# A nanobody against a Bacteroidota anti-sigma factor antagonist

This site on an anti-sigma factor antagonist from Bacteroidota places nonpolar helix faces beside serine, threonine and other polar groups. A binder has to cover the oily surface while replacing the hydrogen bonds to water that the polar groups give up. All structures and binding effects here are computed, and none has been tested by experiment.

Target: MKITIDRTDEGFLVVLNGRVDTTNYNAFENSIAHLYNEKGAAIYLDCSGLDYISSSGLRIFLTLQKKVKVQGGMLKIFAMQPQIKEIFDISGFSSIFSIYPDYETAKHAG

Starting nanobody: QVQLVETGGGLVQPGGSLRLSCTASGFDFSDAILTWYRQAPGKQRELVAVIIDSGGRANYTDSVRGRFTISRDNTKNMVYLQMNSLKPEDTAVYYCNVFGSNSWGQGTQVTVSS

Folding the sequences together gives this model.
Amino acid sequence: MKITIDRTDEGFLVVLNGRVDTTNYNAFENSIAHLYNEKGAAIYLDCSGLDYISSSGLRIFLTLQKKVKVQGGMLKIFAMQPQIKEIFDISGFSSIFSIYPDYETAKHAG
Amino acid sequence: QVQLVETGGGLVQPGGSLRLSCTASGFDFSDAILTWYRQAPGKQRELVAVIIDSGGRANYTDSVRGRFTISRDNTKNMVYLQMNSLKPEDTAVYYCNVFGSNSWGQGTQVTVSS
């Protein structure tokens, strides 16, 4: 699993590649943990390269959303692969997260 | 590799109940997102239920909500589907699986017939 984080004019662009599972979810959380303290930040999460997510991985998404919201910011997810989107839809997570088809759509949403 | 063995199917009358069991191996069961699917003759396999984690967060397709309950026992690597108030429309082969796997067991036949 590979993660990159780039600061933008309005917040952060986080790009996920590979799998989030028990072998790497701590490393994933450690990489993003500094975002928990970014006041008022927009976090754009690019899931186009995310091939798999476990229960632990989903919990990290929930924690990131909660922590960013507490700091007055927002989390926007985009480009989720169909098989991952299906699990989010069926599990009810799609109503919890702001999910968009692409980055431009996510940027224009309120 | 992922191995799944479904049991507990059978023939029941409308309104009856069955409990399906699934033994699973070849992956980290306690961190897995677990599912039940079903496939009726001539139809595509469809999702029935999902259980997200050991805390029991679950969801269901509308046709079974309120009648079926998915559960898991991480100490035994087992996932279950309790099926109550069964209808003829529930007749299918039922399969358990783990999210992200293309490996399938043989399934277990459930037949609801008057």

Residues are numbered sequentially along each chain, not by an antibody scheme. Replacements are always in the nanobody, and each variant is compared with the parent sequence, meaning the best design so far.

Variant 1. I52T changes binder Ile52 in CDR2, which packs against target Leu58 and Ser91 and hydrogen-bonds through its backbone to target Ser55. Predicted binding is lower. No reliable pose emerges, but smaller, more polar threonine probably covers this patch less well.

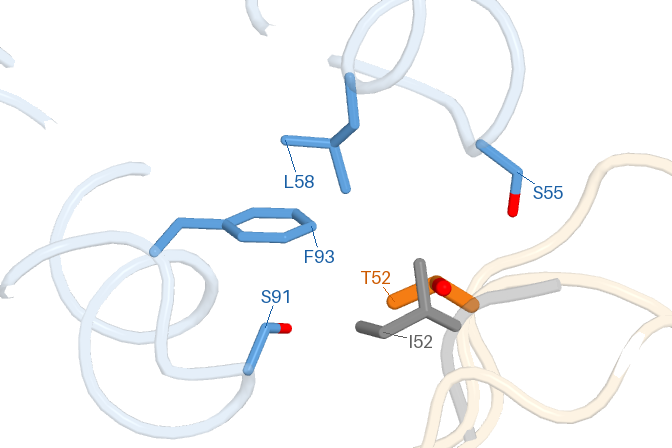
I52T near target Ser55, Leu58, Ser91 and Phe93, with the old side chain gray, the new one orange and target residues blue. In every panel, a dashed line is a polar contact in that particular model; the description keeps to bonds found in a majority of the models.

Variant 2. R57Y/A58T alters CDR2, where Arg57 rests on target Phe93 and Ala58 makes no lasting contact. In a word, the prediction is worse, and by a wide margin. The model cannot place this variant with confidence, and either replacement could be responsible.

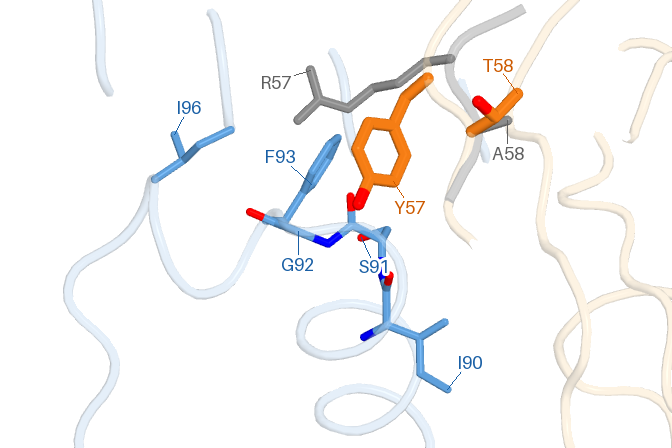
R57Y/A58T overlaid on the parent pose, near target Ile90, Ser91, Phe93 and Ile96.

Variant 3. D28E/N59I changes Asp28 in CDR1, which hydrogen-bonds to target Thr22, and Asn59 in CDR2, which touches target Ile90 and Ser91 and bonds to the Ile90 backbone. This variant is predicted to be much the weaker binder. Its pose is uncertain, though disturbing two hydrogen bonds at once is a plausible cause.

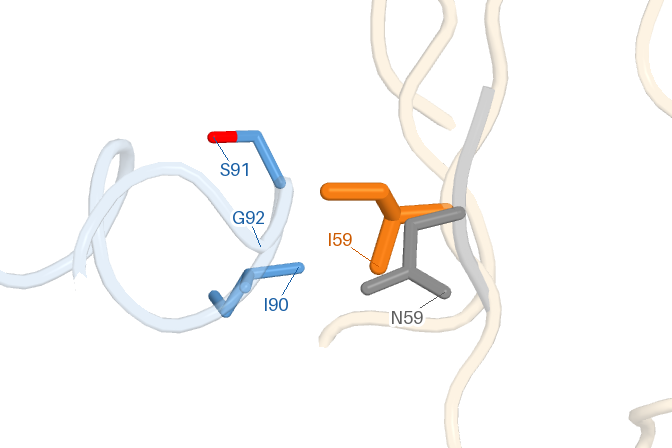
N59I overlaid on the parent pose, near target Ile90, Ser91 and Gly92.

Variant 4. R57Y alone puts a ring where arginine meets target Phe93. Predicted affinity decreases. Tyr57 still contacts Phe93 and adds packing and a hydrogen bond at target Ser91. Binder Ile52, however, trades Ser91 for target Ser55 and Phe93, and binder Ile33 loses target Ile87. The rigid ring may gain its contacts at its neighbors' expense.

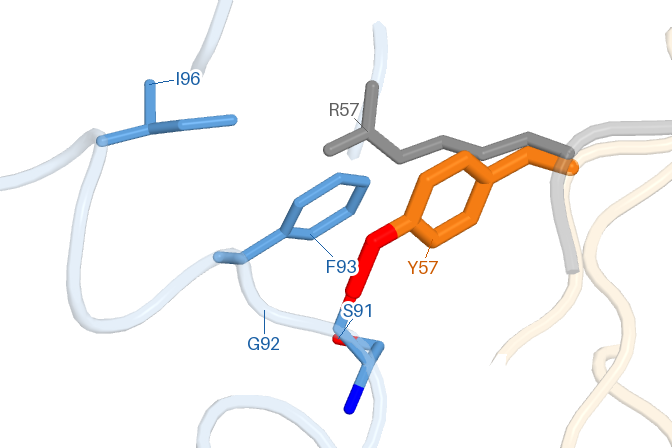
R57Y near target Ser91, Gly92, Phe93 and Ile96.

Variant 5. D28P/D53N removes the side chain that bonds to target Thr22 and neutralizes Asp53 in CDR2, which only grazes target Ser55 and Arg59. Modeled binding is lower, with no dependable pose. Proline may distort CDR1, or Asn53 may forfeit a weak attraction to the arginine.

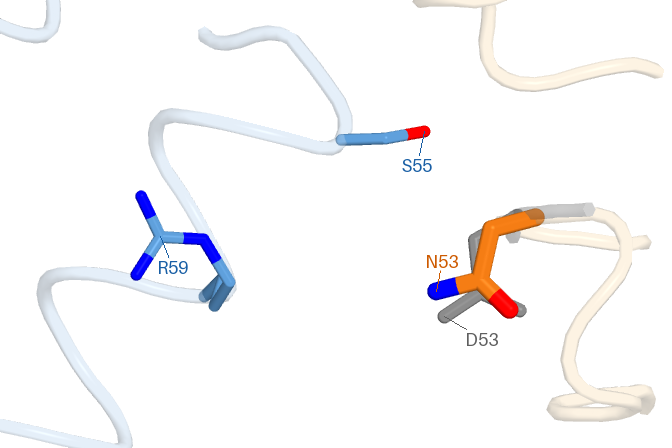
D53N near target Ser55 and Arg59.

Variant 6. G55E/G100N replaces two glycines: Gly55 in CDR2 has no stable contact, and Gly100 in CDR3 brushes target Tyr52. The one-word forecast is better. Asn100 now packs against target Gln83 and Ile84, while Glu55 makes no consistent contact, and packing shifts around binder Ile33, Leu47, Ile52 and Arg57. Added CDR3 coverage is the likelier explanation, although neither replacement is tested alone. Both enter the parent sequence.

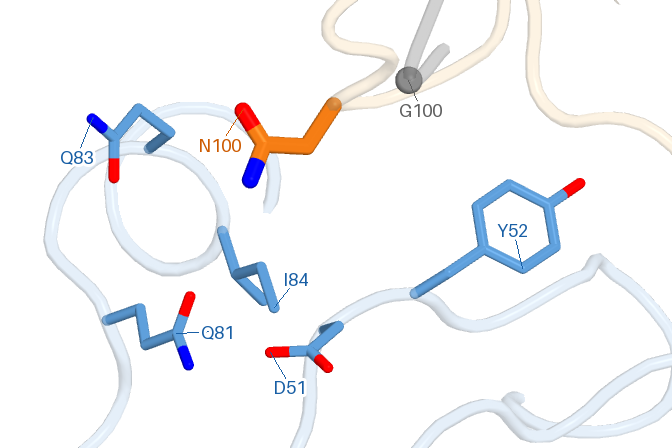
G100N near target Asp51, Tyr52, Gln81, Gln83 and Ile84.

Variant 7. D28N/D31Q turns two CDR1 acids into amides. Asp28 bonds to target Thr22, while Asp31 packs on target Thr22 and Ser56, hydrogen-bonds to target Ser54 and Ser56, and pairs backbones with target Ser55. The variant is expected to be a far weaker binder. No convincing complex forms, perhaps because this network needs a carboxylate.

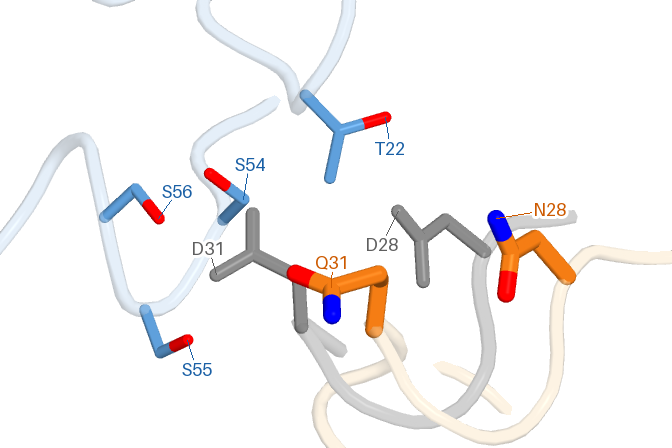
D28N/D31Q near target Thr22, Ser54, Ser55 and Ser56.

Variant 8. I52R/N100Y enlarges Ile52, now against target Ser55, Ser91 and Phe93, and Asn100, against target Gln83 and Ile84. Computed affinity falls sharply, and the pose is unresolved. Charge in a nonpolar patch or crowding at CDR3 could each account for it.

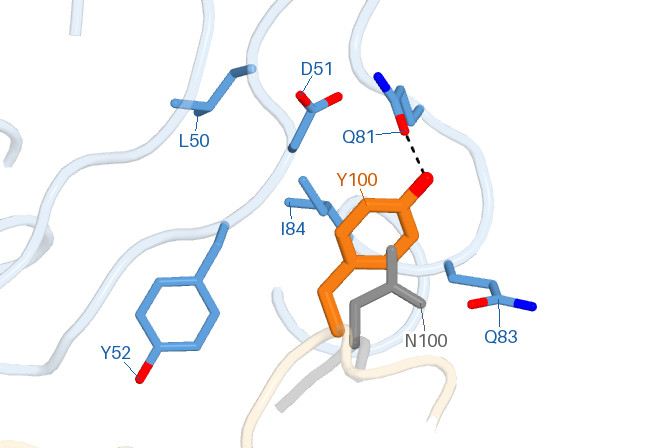
N100Y near target Asp51, Tyr52, Gln81, Gln83 and Ile84.

Variant 9. D28F/N59I puts hydrophobic side chains in place of those bonding to target Thr22 and the target Ile90 backbone. Predicted binding is steady, but the nanobody adopts a different pose. Phe28 has no persistent contact, and Ile59 packs against target Leu62, Lys66 and Ile96. A similar outcome can thus conceal a different interface. The parent sequence stays.

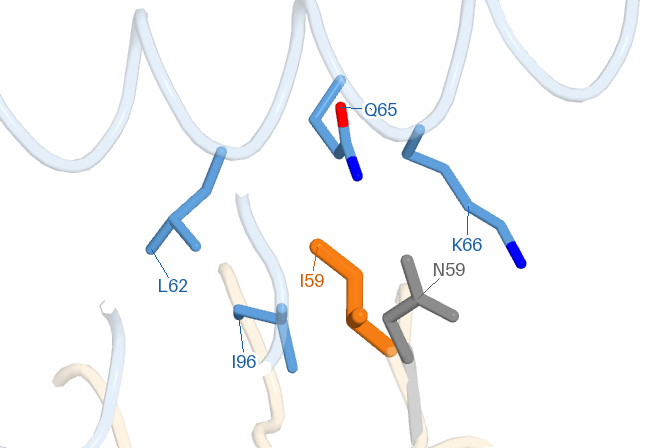
N59I near target Leu62, Gln65, Lys66 and Ile96, with the parent overlaid on the new pose.

Variant 10. D31T changes only the aspartate that engages target Thr22 and Ser54 through Ser56. The prediction comes down to much worse, with no trustworthy pose. A short, branched, neutral side chain probably cannot reproduce the carboxylate's hydrogen bonds.

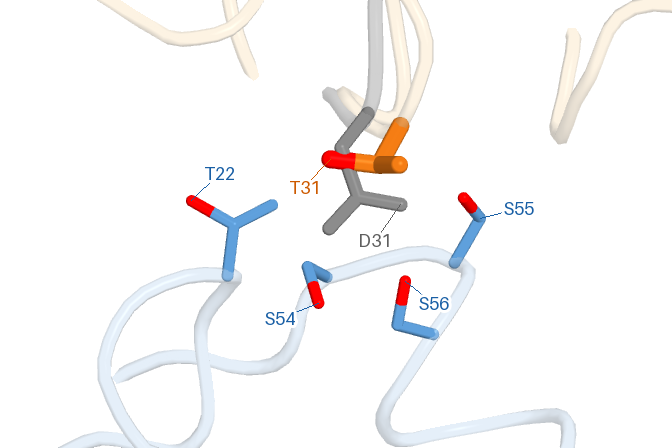
D31T near target Thr22, Ser54, Ser55 and Ser56.

Variant 11. D31N puts an amide of nearly the same shape against those target serines. Relative to the parent, it is modeled as a far weaker binder, again without a settled pose. Shape alone seems insufficient: aspartate offers a negative charge and two acceptor oxygens, well suited to serine hydroxyls and backbone NH groups at the start of a helix.

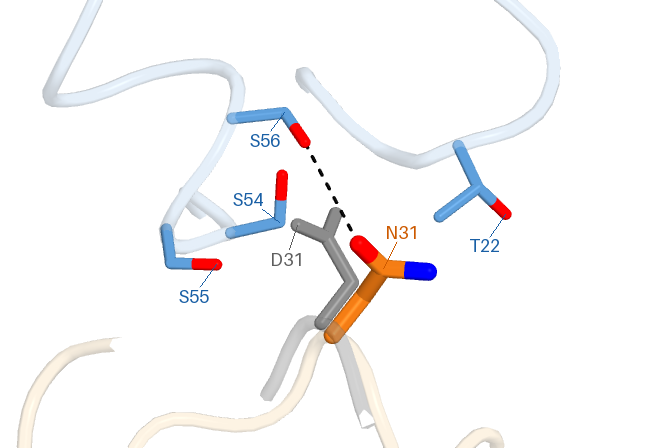
D31N near target Thr22, Ser54, Ser55 and Ser56.

Variant 12. F99P replaces a CDR3 phenylalanine that packs against target Tyr52, Ile53, Ile84 and Ile87. Predicted affinity increases greatly. Pro99 keeps only Tyr52 and Ile87, but binder Asn100 now reaches target Asp51, hydrogen-bonds to target Gln81, and exchanges its packing on target Gln83 for a hydrogen bond from its own backbone. Proline may hold the loop in a shape that positions its neighbor better. It joins the parent sequence.

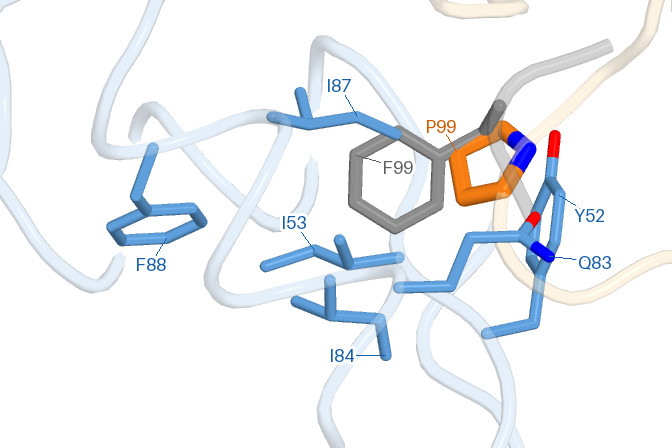
F99P near target Tyr52, Ile53, Gln83, Ile84, Ile87 and Phe88.

Variant 13. T35D introduces an acid where Thr35 in CDR1 touches target Ile87. Computed binding is much lower. Asp35 still meets Ile87 and binder Tyr37 gains a hydrogen bond to target Glu86, but binder Val50 loses target Ser91 and binder Pro99 loses target Tyr52. Burying a charge against isoleucine likely costs more than the new bond returns.

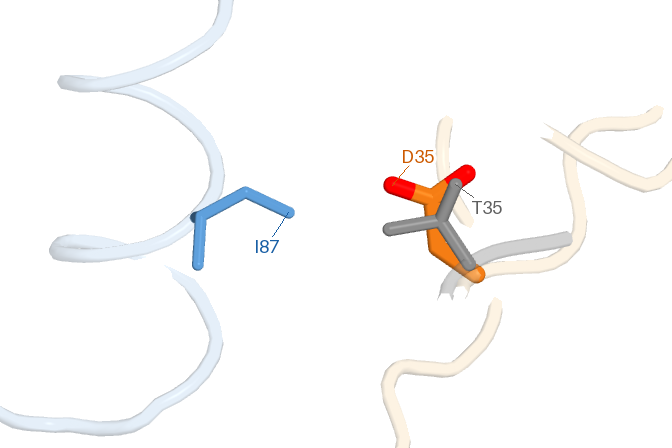
T35D near target Ile87.

Variant 14. N59G/S101N deletes the side chain that packs and hydrogen-bonds at target Ile90, and changes Ser101 in CDR3, which skims target Gln83. Put in a word, the forecast is better. Both new residues make only glancing contact, while binder Asp28 gains packing on target Thr22 and binder Thr61 loses Ile90. These contacts do not clearly explain the gain, and the pair is carried forward together.

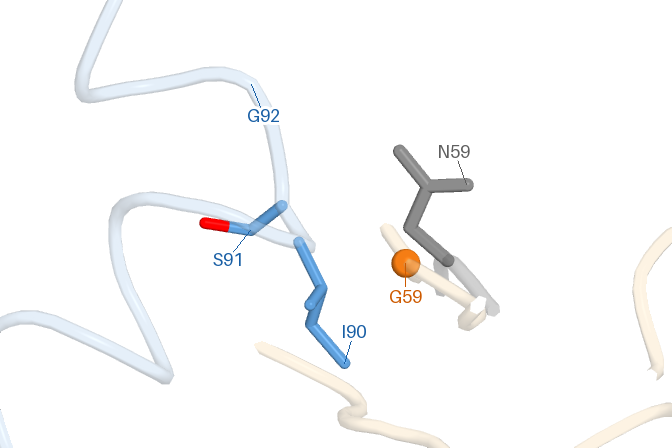
N59G near target Ile90, Ser91 and Gly92.

Variant 15. G59E adds a long, acidic side chain where glycine lightly touches target Ile90 and Ser91. This variant is predicted to be the weaker binder. Glu59 packs on Ser91 and binder Thr61 regains Ile90, but binder Val50 loses Ser91 and binder Ile52 loses target Leu58. Glutamate may displace more useful packing than it supplies.

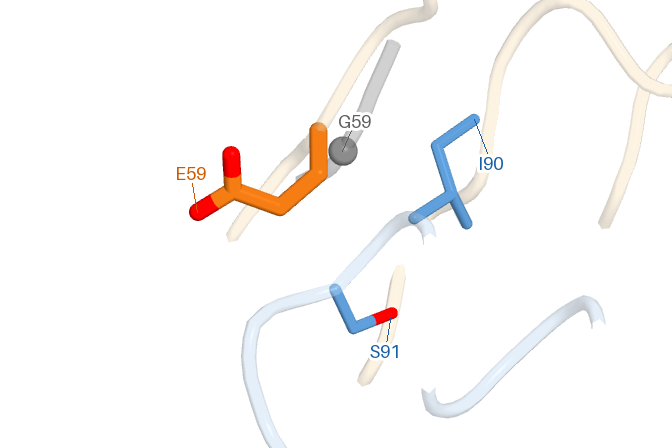
G59E near target Ile90 and Ser91.

Variant 16. D31T/V50I changes the aspartate at the target's serine cluster and enlarges Val50 in CDR2, which lies against target Ile90 and Ser91. Expected affinity drops steeply, and no pose is reliable. D31T alone had a similar effect, so little can be concluded about Ile50.

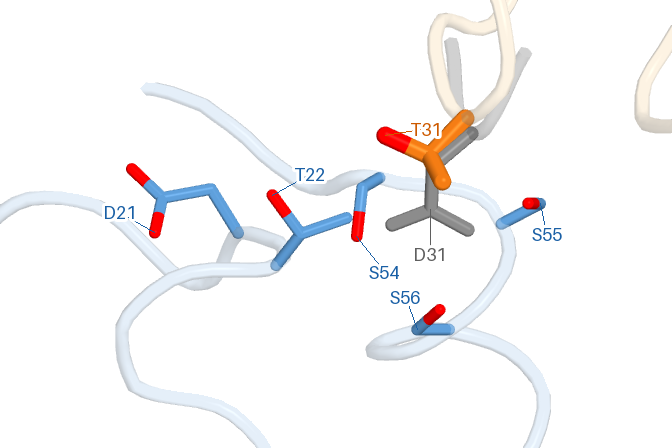
D31T near target Asp21, Thr22, Ser54, Ser55 and Ser56.

Variant 17. R57L swaps the arginine beside target Phe93 for leucine. Predicted binding holds steady, and Leu57 keeps that contact. An aliphatic surface appears sufficient here, with or without a charge. The parent sequence retains arginine.

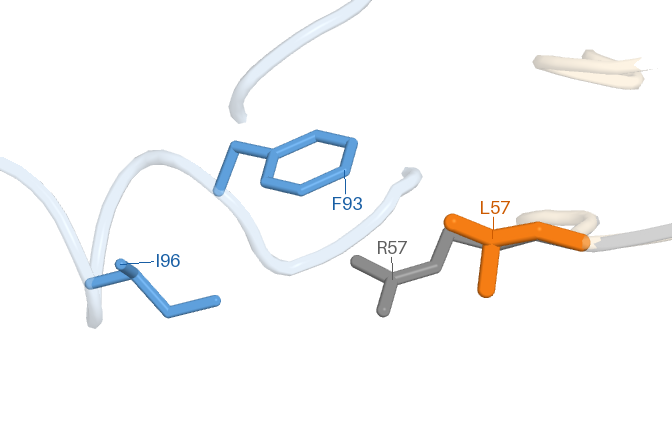
R57L near target Phe93 and Ile96.

The best design is variant 14, which combines G55E/G100N, F99P and N59G/S101N. It is predicted to bind far better than the starting nanobody, with a confidently modeled interface.

Final nanobody: QVQLVETGGGLVQPGGSLRLSCTASGFDFSDAILTWYRQAPGKQRELVAVIIDSEGRAGYTDSVRGRFTISRDNTKNMVYLQMNSLKPEDTAVYYCNVPNNNSWGQGTQVTVSS

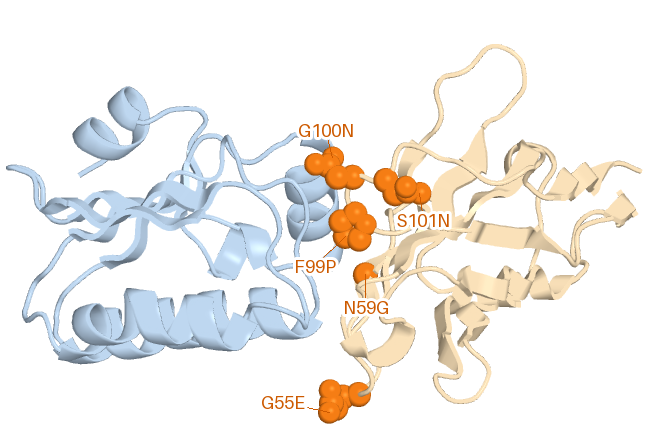
The final complex, with the target pale blue, the binder pale orange and side chains that differ from the start as orange spheres.

## What the predictions favor

At the target's polar cluster, Ser54 through Ser56, the predictions favor aspartate at binder position 31. Even asparagine is a poor substitute. Binder Asp28 adds a hydrogen bond to target Thr22, though its contribution is never isolated.

Across target Leu58, Ile87, Ile90 and Phe93, they favor uncharged, mostly aliphatic packing from binder Thr35, Leu47, Val50 and Ile52. Binder position 57 accepts arginine or leucine, and position 59 does better with glycine than with glutamate.

In CDR3, they favor Pro99 against target Tyr52 and Ile87, followed by Asn100 hydrogen-bonding to target Asp51, Gln81 and Gln83.

The changes to avoid are loss of the binder's Asp31 carboxylate, an acid at 35, threonine at 52 and tyrosine at 57. On this surface, a replacement is best judged by what it does to its neighbors' contacts as well as its own.